The surface that this antibody Fv covered on its target, a DUF6883 domain-containing protein from Chromatiaceae, consisted mainly of two loops. One lay near the N-terminus and was largely uncharged, and the other carried a run of acidic residues ending in a tyrosine. The structures and every change in binding described here came from computational modelling, and none was measured.

Target sequence: MKIPNYSNAVVEARKVADYLLSLKHPEGESKARFFLGWGFSRRRWQLLASALTKHAEENDYSAAIQGKHGTKYVVVGSISAPKGTTPPIKTIWMVDDEEEYPRLITAYPES

Starting antibody: VH: EVQLVESGGGLVQPKGSLKLSCAASGFTMERQWMNWVRQAPGKGLEWVARILDYRLDYVTYYADSVKDRFTISRDDSQSMLYLQMNNLKTEDTAMYYCVRGGRFYWGQGTSVTVSS VL: DIQMTQSPASLSASVGETVTITCRASGNIANVLAWFQQKQGKSPQLLVYNAKTLKDGVPSRFSGSGSGTQYSLKINSLQPEDFGSYYCQHNNKFTITFGGGTKLEIK

Predicted starting complex, target first:
């Protein structure tokens, strides 16, 4: 089963460019090392944003965690990287009770 | 309480112009996708236009029937949504509703009559 | 573009009866479907979203079902306040598409 409204999943530009691809972000640096190492880049951040939305569209969620203001969904699956590899990753999505569209919270290697 | 209040409707001649307003209260508008939906007398619901929020650069989308004639816009600091309607046609005659994207709260509507 | 075909266009029923309204999508909409009720002279109101989830405050006699391209709204034990028009709706980040509507009238 896919996350609710997966065809409308959104990935914010700042989440990608300033967090997942930024070695300067104190909480994202370790994730950025993986995504940059797989060939993603801040200059072409749209490639990672597109790959992450596709990840939610093509894979079932493995967990749904109900919170006070919405539900977090965990999606596990491979991502096609610019260097030609298909590494397994985990993406975390939030569907707020007051919003219709899943939005990316974070992403990192599965292993 | 979520409230959406439309205004600016009225009687207008074909090829005329009209600007609708929607005042939003009871929620943070800046994080909502906003819409206009219309209903001709005795007819069903027809989506007209959408404007995304600041996180998605306020991108707009339009139904083919109104494209290039209508312009949706928003002012988040004033909690206002707008619809500029130009080159109006008799088939634009409808009740126009302001509709919030999240959980689809609807205003009461404002009536537009385009009469030759 | 996804098109929504709603049926029937009109329906007569008595208080206490159970009715079903259907919507068919021109392609898979993956449960991104809502149902709205519009009483005469009023704005539409949301009943069901994500195909099956009742909005808070909607009576449990309403239920949504379906998947893929075929969806239904069921109203058990009709009450006088249930008469009016019903619309299905599909929504994506670009557009909203409504079904043609179903007018539910008292028999």
């Amino acid at each position: 089963m896919k996350i609710p409204n997966y065809s409308n999943a959104v990935v914010e530009a700042r989440k990608v460019a300033d967090y997942l691809l930024s070695l300067k972000h104190p909480e994202g640096e370790s994730k950025a090392r993986f995504f940059l190492g797989w060939g993603f880049s801040r200059r072409r951040w749209q490639l990672l944003a597109s790959a992450l939305t596709k990840h939610a569209e093509e894979n079932d969620y493995s967990a749904a965690i109900q919170g006070k203001h919405g539900t977090k969904y965990v999606v596990v699956g491979s991502i096609s990287a610019p260097k030609g590899t298909t590494p397994p990753i985990k993406t975390i999505w939030m569907v707020d009770d007051e919003e219709e569209y899943p939005r990316l919270i974070t992403a990192y290697p599965e292993s | 309480e979520v409230q959406l209040v439309e205004s600016g409707g009225g009687l207008v001649q074909p090829k005329g112009s009209l600007k609708l307003s929607c005042a939003a209260s009871g929620f943070t508008m800046e994080r909502q996708w906003m819409n206009w939906v219309r209903q001709a007398p005795g007819k069903g619901l027809e989506w007209v236009a959408r404007i995304l929020d600041y996180r998605l650069d306020y991108v707009t989308y339009y139904a083919d029937s109104v494209k290039d004639r209508f312009t949706i816009s928003r002012d988040d600091s004033q909690s206002m949504l707008y619809l500029q309607m130009n080159n109006l046609k008799t088939e634009d005659t409808a009740m126009y509703y302001c509709v919030r994207g999240g959980r689809f709260y609807w205003g009461q509507g404002t009536s537009v009559t385009v009469s030759s | 573009d996804i098109q929504m075909t709603q049926s029937p266009a009109s329906l007569s029923a008595s208080v206490g009866e159970t009715v079903t309204i259907t919507c068919r999508a021109s392609g898979n909409i993956a449960n991104v479907l809502a149902w709205f009720q519009q009483k005469q002279g009023k704005s539409p109101q949301l009943l069901v979203y994500n195909a099956k989830t009742l909005k808070d405050g909607v009576p449990s006699r309403f239920s949504g079902s379906g998947s893929g391209t075929q969806y239904s709204l069921k109203i058990n034990s009709l009450q006088p306040e249930d008469f009016g028009s019903y619309y299905c709706q599909h929504n994506n980040k670009f557009t909203i598409t409504f079904g043609g509507g179903t007018k539910l009238e008292i028999k």

Residues are numbered sequentially along each chain, not by an antibody numbering scheme. In the starting model, the light chain lay along target Asn5 to Ala9. The heavy chain covered target Val10, Glu12 and the loop from Asp97 to Tyr101, where its arginines met the acidic residues. Each design was compared with the parent sequence, meaning the best one up to that point.

## Design 1

Heavy-chain F104I replaced a CDR-H3 phenylalanine that rested against target Glu100. Predicted affinity decreased, and the parent sequence was kept. The model could not place the complex reliably, so no new contacts could be read. A branched aliphatic side chain may have been a poor substitute for the flat ring.

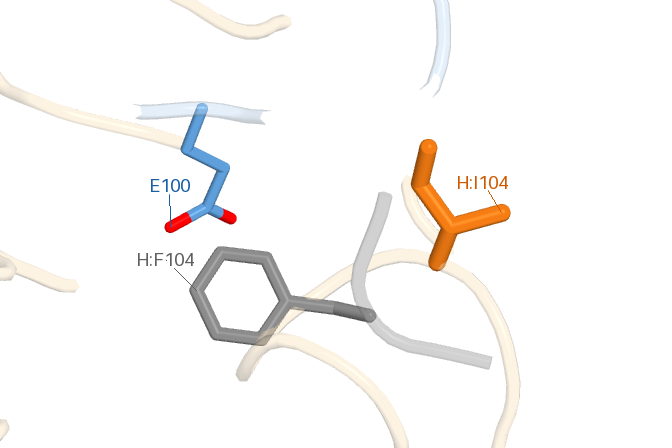
Heavy-chain F104I, overlaid on the parent's pose near target Glu100, with the old side chain in gray, the new one in orange and target residues in blue. Dashes in these pictures mark polar contacts in a single prediction; the text counts only contacts that most of the models share.

## Design 2

Heavy-chain L56I/F104K changed the CDR-H2 leucine that touched target Val10 and the phenylalanine beside target Glu100. The pair was computed to be unfavorable and was dropped. The binding mode was again uncertain. Lysine could in principle pair with glutamate, but there was no sign of a benefit, and its effect could not be separated from that of reshaping the leucine.

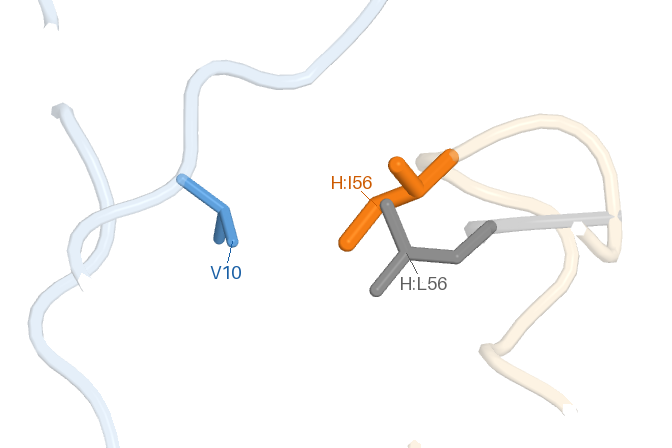
Heavy-chain L56I with target Val10.

## Design 3

In heavy-chain W33Y/G101S, the CDR-H1 tryptophan had lain against target Val10 and Tyr101, while the CDR-H3 glycine had only grazed target Glu100. This design was predicted to bind worse and was set aside. No dependable pose emerged. Either the smaller ring or the loss of glycine's backbone freedom could have been responsible.

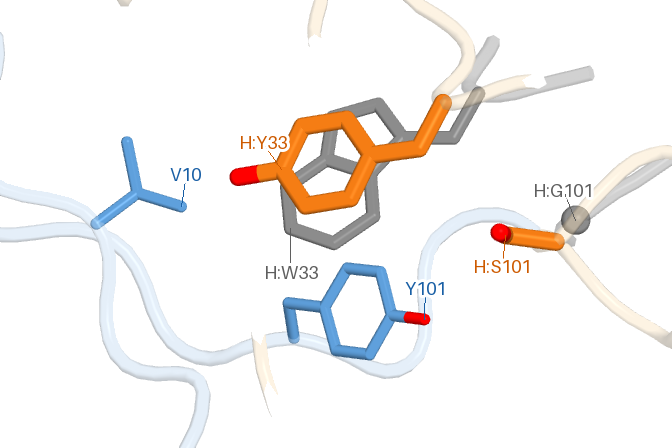
Heavy-chain W33Y/G101S with target Val10 and Tyr101.

## Design 4

Heavy-chain F104Y added a hydroxyl to the ring that contacted target Glu100. It was predicted to be harmless but no improvement, so the parent sequence stood. The tyrosine kept the packing and formed a hydrogen bond to Glu100. Together with the isoleucine and lysine designs, this suggested that an aromatic ring suited the position, while the added bond perhaps only repaid the cost of displacing water.

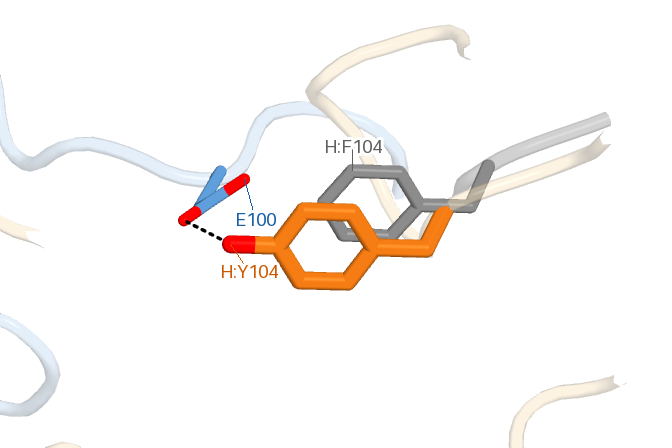
Heavy-chain F104Y with target Glu100.

## Design 5

Light-chain N92Y replaced a CDR-L3 asparagine that made only glancing contact with target Asn8. Predicted affinity increased greatly, and this became the parent sequence.

The tyrosine settled against target Ser7, and its neighbors shifted. Light-chain Lys93 and Phe94 gained backbone hydrogen bonds to target Ser7 and Asn8, respectively, and heavy-chain Trp33 reached Asn8. Lys93 gave up its packing against Asn8 and its bond to the target Ala9 backbone, and heavy-chain Arg55 lost its salt bridge to target Glu12. The broad ring probably seated CDR-L3 where its backbone could pair more fully with the N-terminal loop.

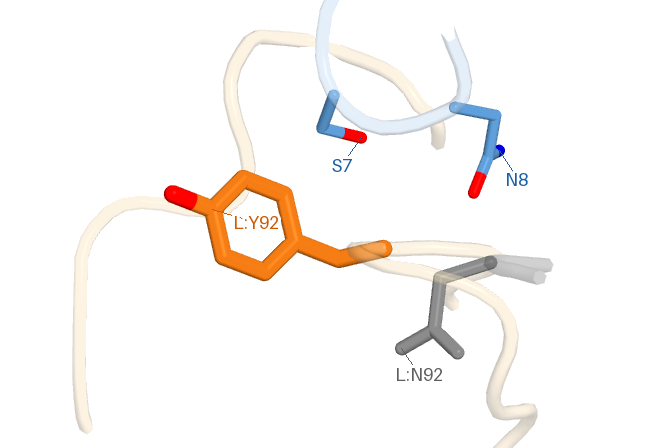
Light-chain N92Y with target Ser7 and Asn8.

## Design 6

Heavy-chain F104Y was combined with light-chain V32T. Phe104 no longer had a consistent target contact in this parent, and the CDR-L1 valine leaned on target Asn5. The combination was predicted to be helpful, and both mutations were carried forward.

Tyr104 also stayed clear of the target, Thr32 just brushed target Asn5 and Ser7, and heavy-chain Arg103 gained packing against target Glu98. Threonine is close to valine in shape and may better suit polar neighbors. However, it was never tested alone, and these contacts did not clearly explain the gain.

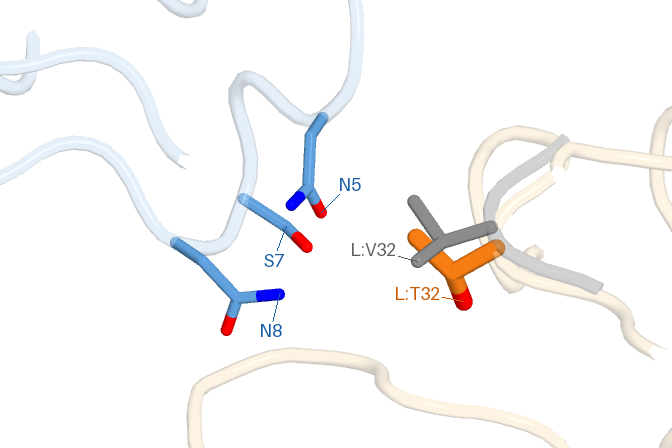
Light-chain V32T with target Asn5, Ser7 and Asn8.

## Design 7

Heavy-chain W33Y was tried alone, at a point when the tryptophan spanned target Asn8, Val10 and Tyr101. The mutation was computed to be unfavorable and was not kept.

The tyrosine reached only Tyr101. Hydrogen bonds to that target residue moved from heavy-chain Asp53 and Arg55 to heavy-chain Arg50 and light-chain Asn91, and heavy-chain Arg103 lost its packing against target Glu98. Tryptophan's larger ring system apparently bridged the two target loops in a way that a single ring could not.

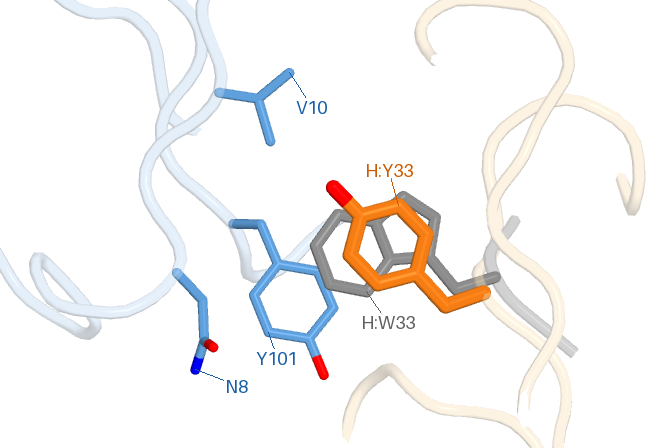
Heavy-chain W33Y with target Asn8, Val10 and Tyr101.

## Design 8

Heavy-chain W33Y was next paired with light-chain F94P. Besides the tryptophan's contacts with target Asn8, Val10 and Tyr101, this involved a phenylalanine that covered Asn8 and Val10 and bonded to Asn8 through its backbone. Predicted affinity fell sharply, and the pair was rejected.

Tyr33 touched Tyr101 and bonded to the Asn8 backbone, but Pro94 made no lasting contact. Because the loss exceeded that of W33Y alone in the same parent, the proline evidently added to it. Proline lacks both an aromatic ring and a backbone NH, which probably cost packing and hydrogen bonding together.

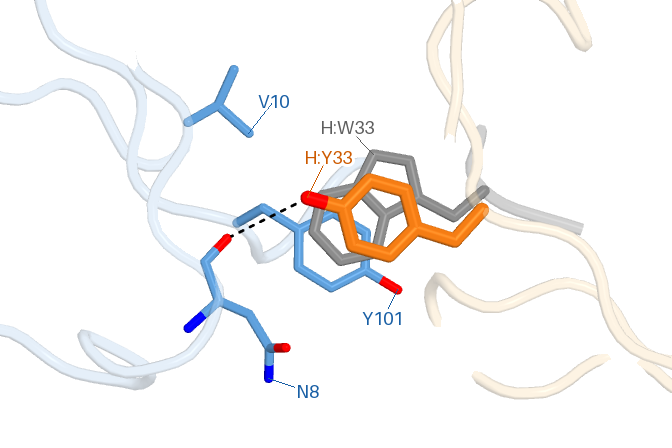
Heavy-chain W33Y with target Asn8, Val10 and Tyr101.

## Design 9

Light-chain Y92T put a small polar residue in place of the ring lying on target Ser7. It was predicted to be harmful, and the tyrosine stayed. Threonine still touched Ser7, so contact alone was not enough. As with the original asparagine, the smaller side chain probably covered less surface or supported CDR-L3 less well.

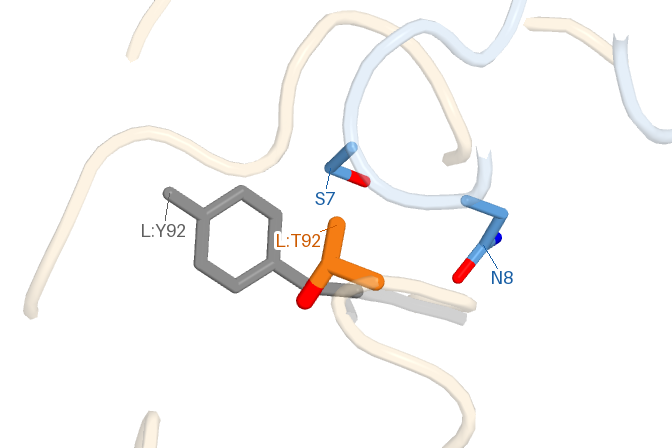
Light-chain Y92T with target Ser7 and Asn8.

## Design 10

Heavy-chain G102R came with light-chain K93R. The glycine had scarcely met target Glu98, while the lysine touched target Ser7 and bonded through its backbone to Ser7 and Asn8. The design was predicted to bind worse and was discarded.

Arg102 bonded to the target Asp97 backbone and lay against Glu98 and Glu100. Arg93 formed a salt bridge with target Glu57, and heavy-chain Arg31 formed one with target Glu99. However, position 93 lost its hold on Ser7, and heavy-chain Arg100 and Arg103 lost their salt bridge and packing, respectively, with Glu98. The added arginines seemed to trade established contacts for less useful ones.

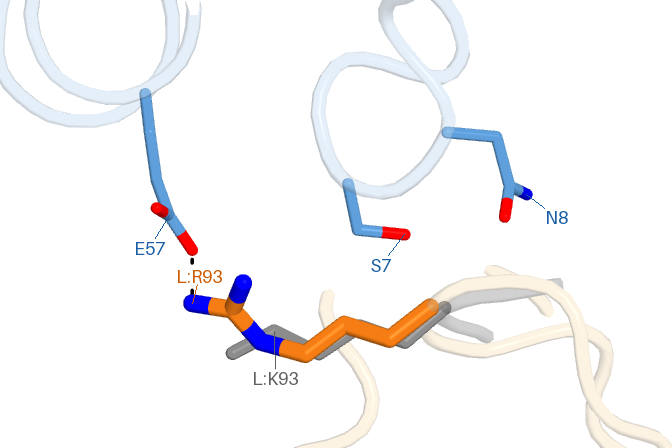
Light-chain K93R with target Ser7, Asn8 and Glu57.

## Design 11

Heavy-chain W33F/R100F altered the tryptophan across target Asn8, Val10 and Tyr101, along with the arginine that paired with target Glu98. Predicted affinity decreased, leaving the parent sequence in place.

Phe33 retained only Tyr101, as tyrosine had when tried alone, and Phe100 found no stable partner. Heavy-chain Gln32 also lost its bond to the Glu98 backbone. Both reduced coverage and the missing charge pair were plausible causes.

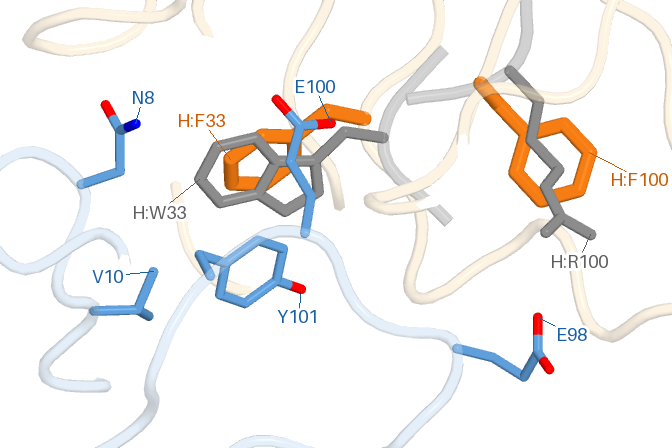
Heavy-chain W33F/R100F with target Asn8, Val10, Glu98, Glu100 and Tyr101.

## Design 12

Heavy-chain M29F was joined by light-chain N91D. The methionine had no persistent target contact, and the asparagine's backbone bonded to target Asn8. This design was predicted to bind better and became the parent sequence.

Phe29 remained off the target. Asp91 kept the backbone bond and added a hydrogen bond to target Tyr101, whose hydroxyl is a good donor for a carboxylate. Heavy-chain Arg31 paired with target Glu99, Leu56 reached target Glu12, and heavy-chain Arg103 shifted its packing from target Glu98 to Glu100. Asp91 offered the more direct explanation, although Phe29 could have helped by shaping CDR-H1, and neither was tested separately.

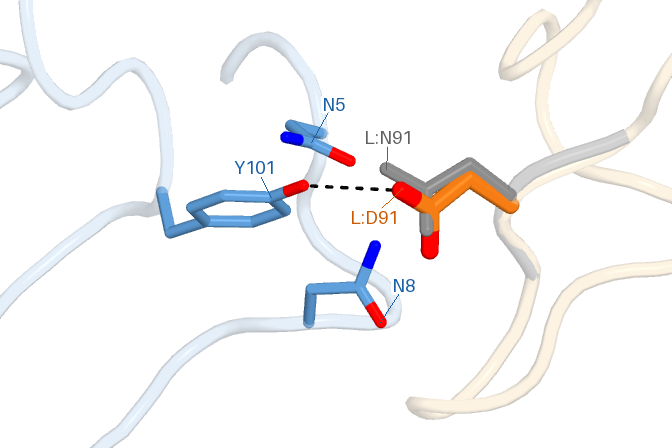
Light-chain N91D with target Asn5, Asn8 and Tyr101.

## Design 13

Light-chain K93R/F94L changed adjacent residues whose backbones held the N-terminal loop, Lys93 at target Ser7 and Asn8 and Phe94 at Asn8. The phenylalanine ring also covered Asn8 and Val10. The pair was computed to be strongly unfavorable and was dropped.

Arg93 again reached target Glu57 while losing the Ser7 bond, and Leu94 kept Asn8 but missed Val10. Heavy-chain Arg100 lost its salt bridge to target Glu98, and heavy-chain Arg103 lost its bond to the target Asp97 backbone. A weaker seat for CDR-L3 may thus have disturbed the hold on the acidic loop as well.

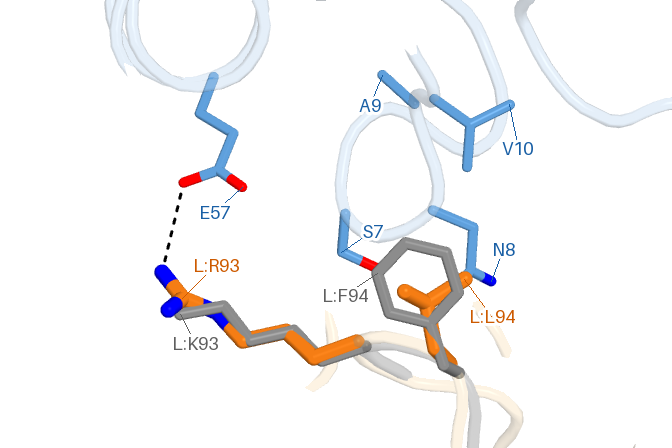
Light-chain K93R/F94L with target Ser7, Asn8, Ala9, Val10 and Glu57.

## Design 14

Heavy-chain R50K accompanied light-chain K93H. The arginine had hydrogen-bonded to target Tyr101, and the lysine's backbone to target Ser7 and Asn8. Together they were predicted to be harmful, and neither was kept.

His93 preserved the backbone pairing and added a bond to the Ser7 backbone, but Lys50 lost contact with the target. Heavy-chain Trp33 picked up a bond to Tyr101, while Arg31 went from a salt bridge with target Glu99 to simple packing. The shorter lysine's failure to engage Tyr101 was a plausible cause, though the histidine could not be ruled out.

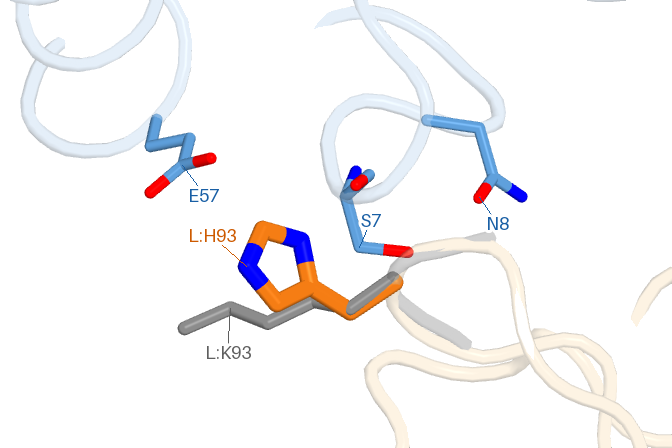
Light-chain K93H with target Ser7, Asn8 and Glu57.

## Design 15

Heavy-chain R103H was tested with light-chain F94L. The arginine bonded to the target Asp97 backbone and both lay against and paired with target Glu100, while the phenylalanine covered target Asn8 and Val10. Predicted affinity went down, so the parent sequence was retained.

His103 kept the Asp97 bond and the packing, but its salt bridge became an ordinary hydrogen bond, as expected for a mostly neutral side chain. Leu94 once more fell short of Val10, and heavy-chain Arg31 lost its salt bridge to target Glu99. Weaker charge pairing and reduced nonpolar contact could each have contributed.

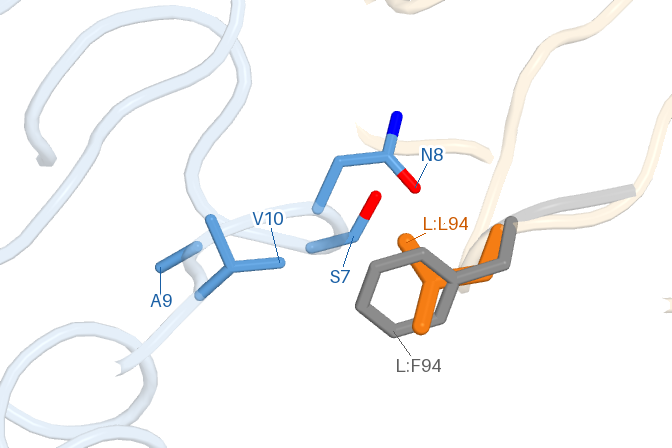
Light-chain F94L with target Ser7, Asn8, Ala9 and Val10.

## Design 16

Heavy-chain R55Y was combined with light-chain Y92H. The arginine touched target Glu12 and paired with target Glu99, although it sat near the like charge of target Arg103, and the tyrosine rested on target Ser7. The design was predicted to bind much worse and was rejected.

Tyr55 kept the Glu12 contact and removed the like-charge approach, but gave up the salt bridge. His92 touched and hydrogen-bonded to Ser7, and light-chain Asp91 gained a bond to target Asn8, yet Lys93 lost its backbone bond to Ser7. The lost charge pair and a poorer fit of the smaller ring were both plausible causes.

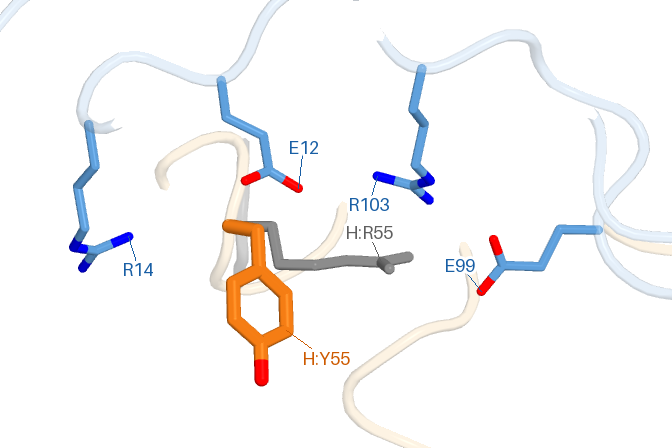
Heavy-chain R55Y with target Glu12, Arg14, Glu99 and Arg103.

## What the predictions favored

Design 12 was the best overall, with a confidently modelled interface and a predicted affinity far above that of the starting antibody. It carried heavy-chain M29F/F104Y and light-chain V32T/N91D/N92Y.

Final antibody: VH: EVQLVESGGGLVQPKGSLKLSCAASGFTFERQWMNWVRQAPGKGLEWVARILDYRLDYVTYYADSVKDRFTISRDDSQSMLYLQMNNLKTEDTAMYYCVRGGRYYWGQGTSVTVSS VL: DIQMTQSPASLSASVGETVTITCRASGNIANTLAWFQQKQGKSPQLLVYNAKTLKDGVPSRFSGSGSGTQYSLKINSLQPEDFGSYYCQHDYKFTITFGGGTKLEIK

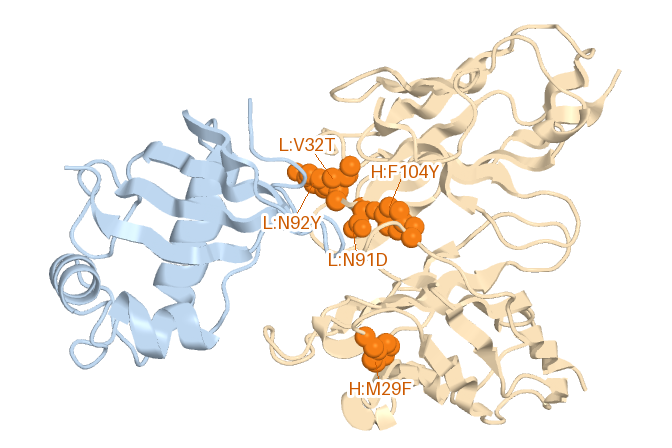
The final complex, with the target in pale blue, the antibody in pale orange and the side chains that differ from the start as orange spheres.

Along the target's N-terminal loop, the predictions favored backbone pairing supported by large aromatic side chains. The backbone of light-chain Asp91, Lys93 and Phe94 held target Ser7 and Asn8. Tyrosine at light-chain 92, lying over Ser7, gave the clearest gain from a single mutation. Phenylalanine at light-chain 94 covered target Val10, as did tryptophan at heavy-chain 33, which also bridged to target Tyr101.

At the acidic loop, the favored design offered hydrogen-bond partners to target Tyr101 from light-chain Asp91, heavy-chain Arg50 and the heavy-chain Gly101 backbone. Heavy-chain arginines met the glutamates, with Arg100 at target Glu98, Arg31 and Arg55 at Glu99, and Arg103 at Glu100. These preferences were less certain, because the mutations that tested them always came in pairs.

The predictions argued against smaller side chains at heavy-chain 33 and light-chain 92, and against proline at light-chain 94. More tentatively, they disfavored leucine at light-chain 94, a non-aromatic residue at heavy-chain 104, replacement of the interface arginines, and new arginines that reached target Glu57 or crowded the acidic loop at the expense of existing contacts.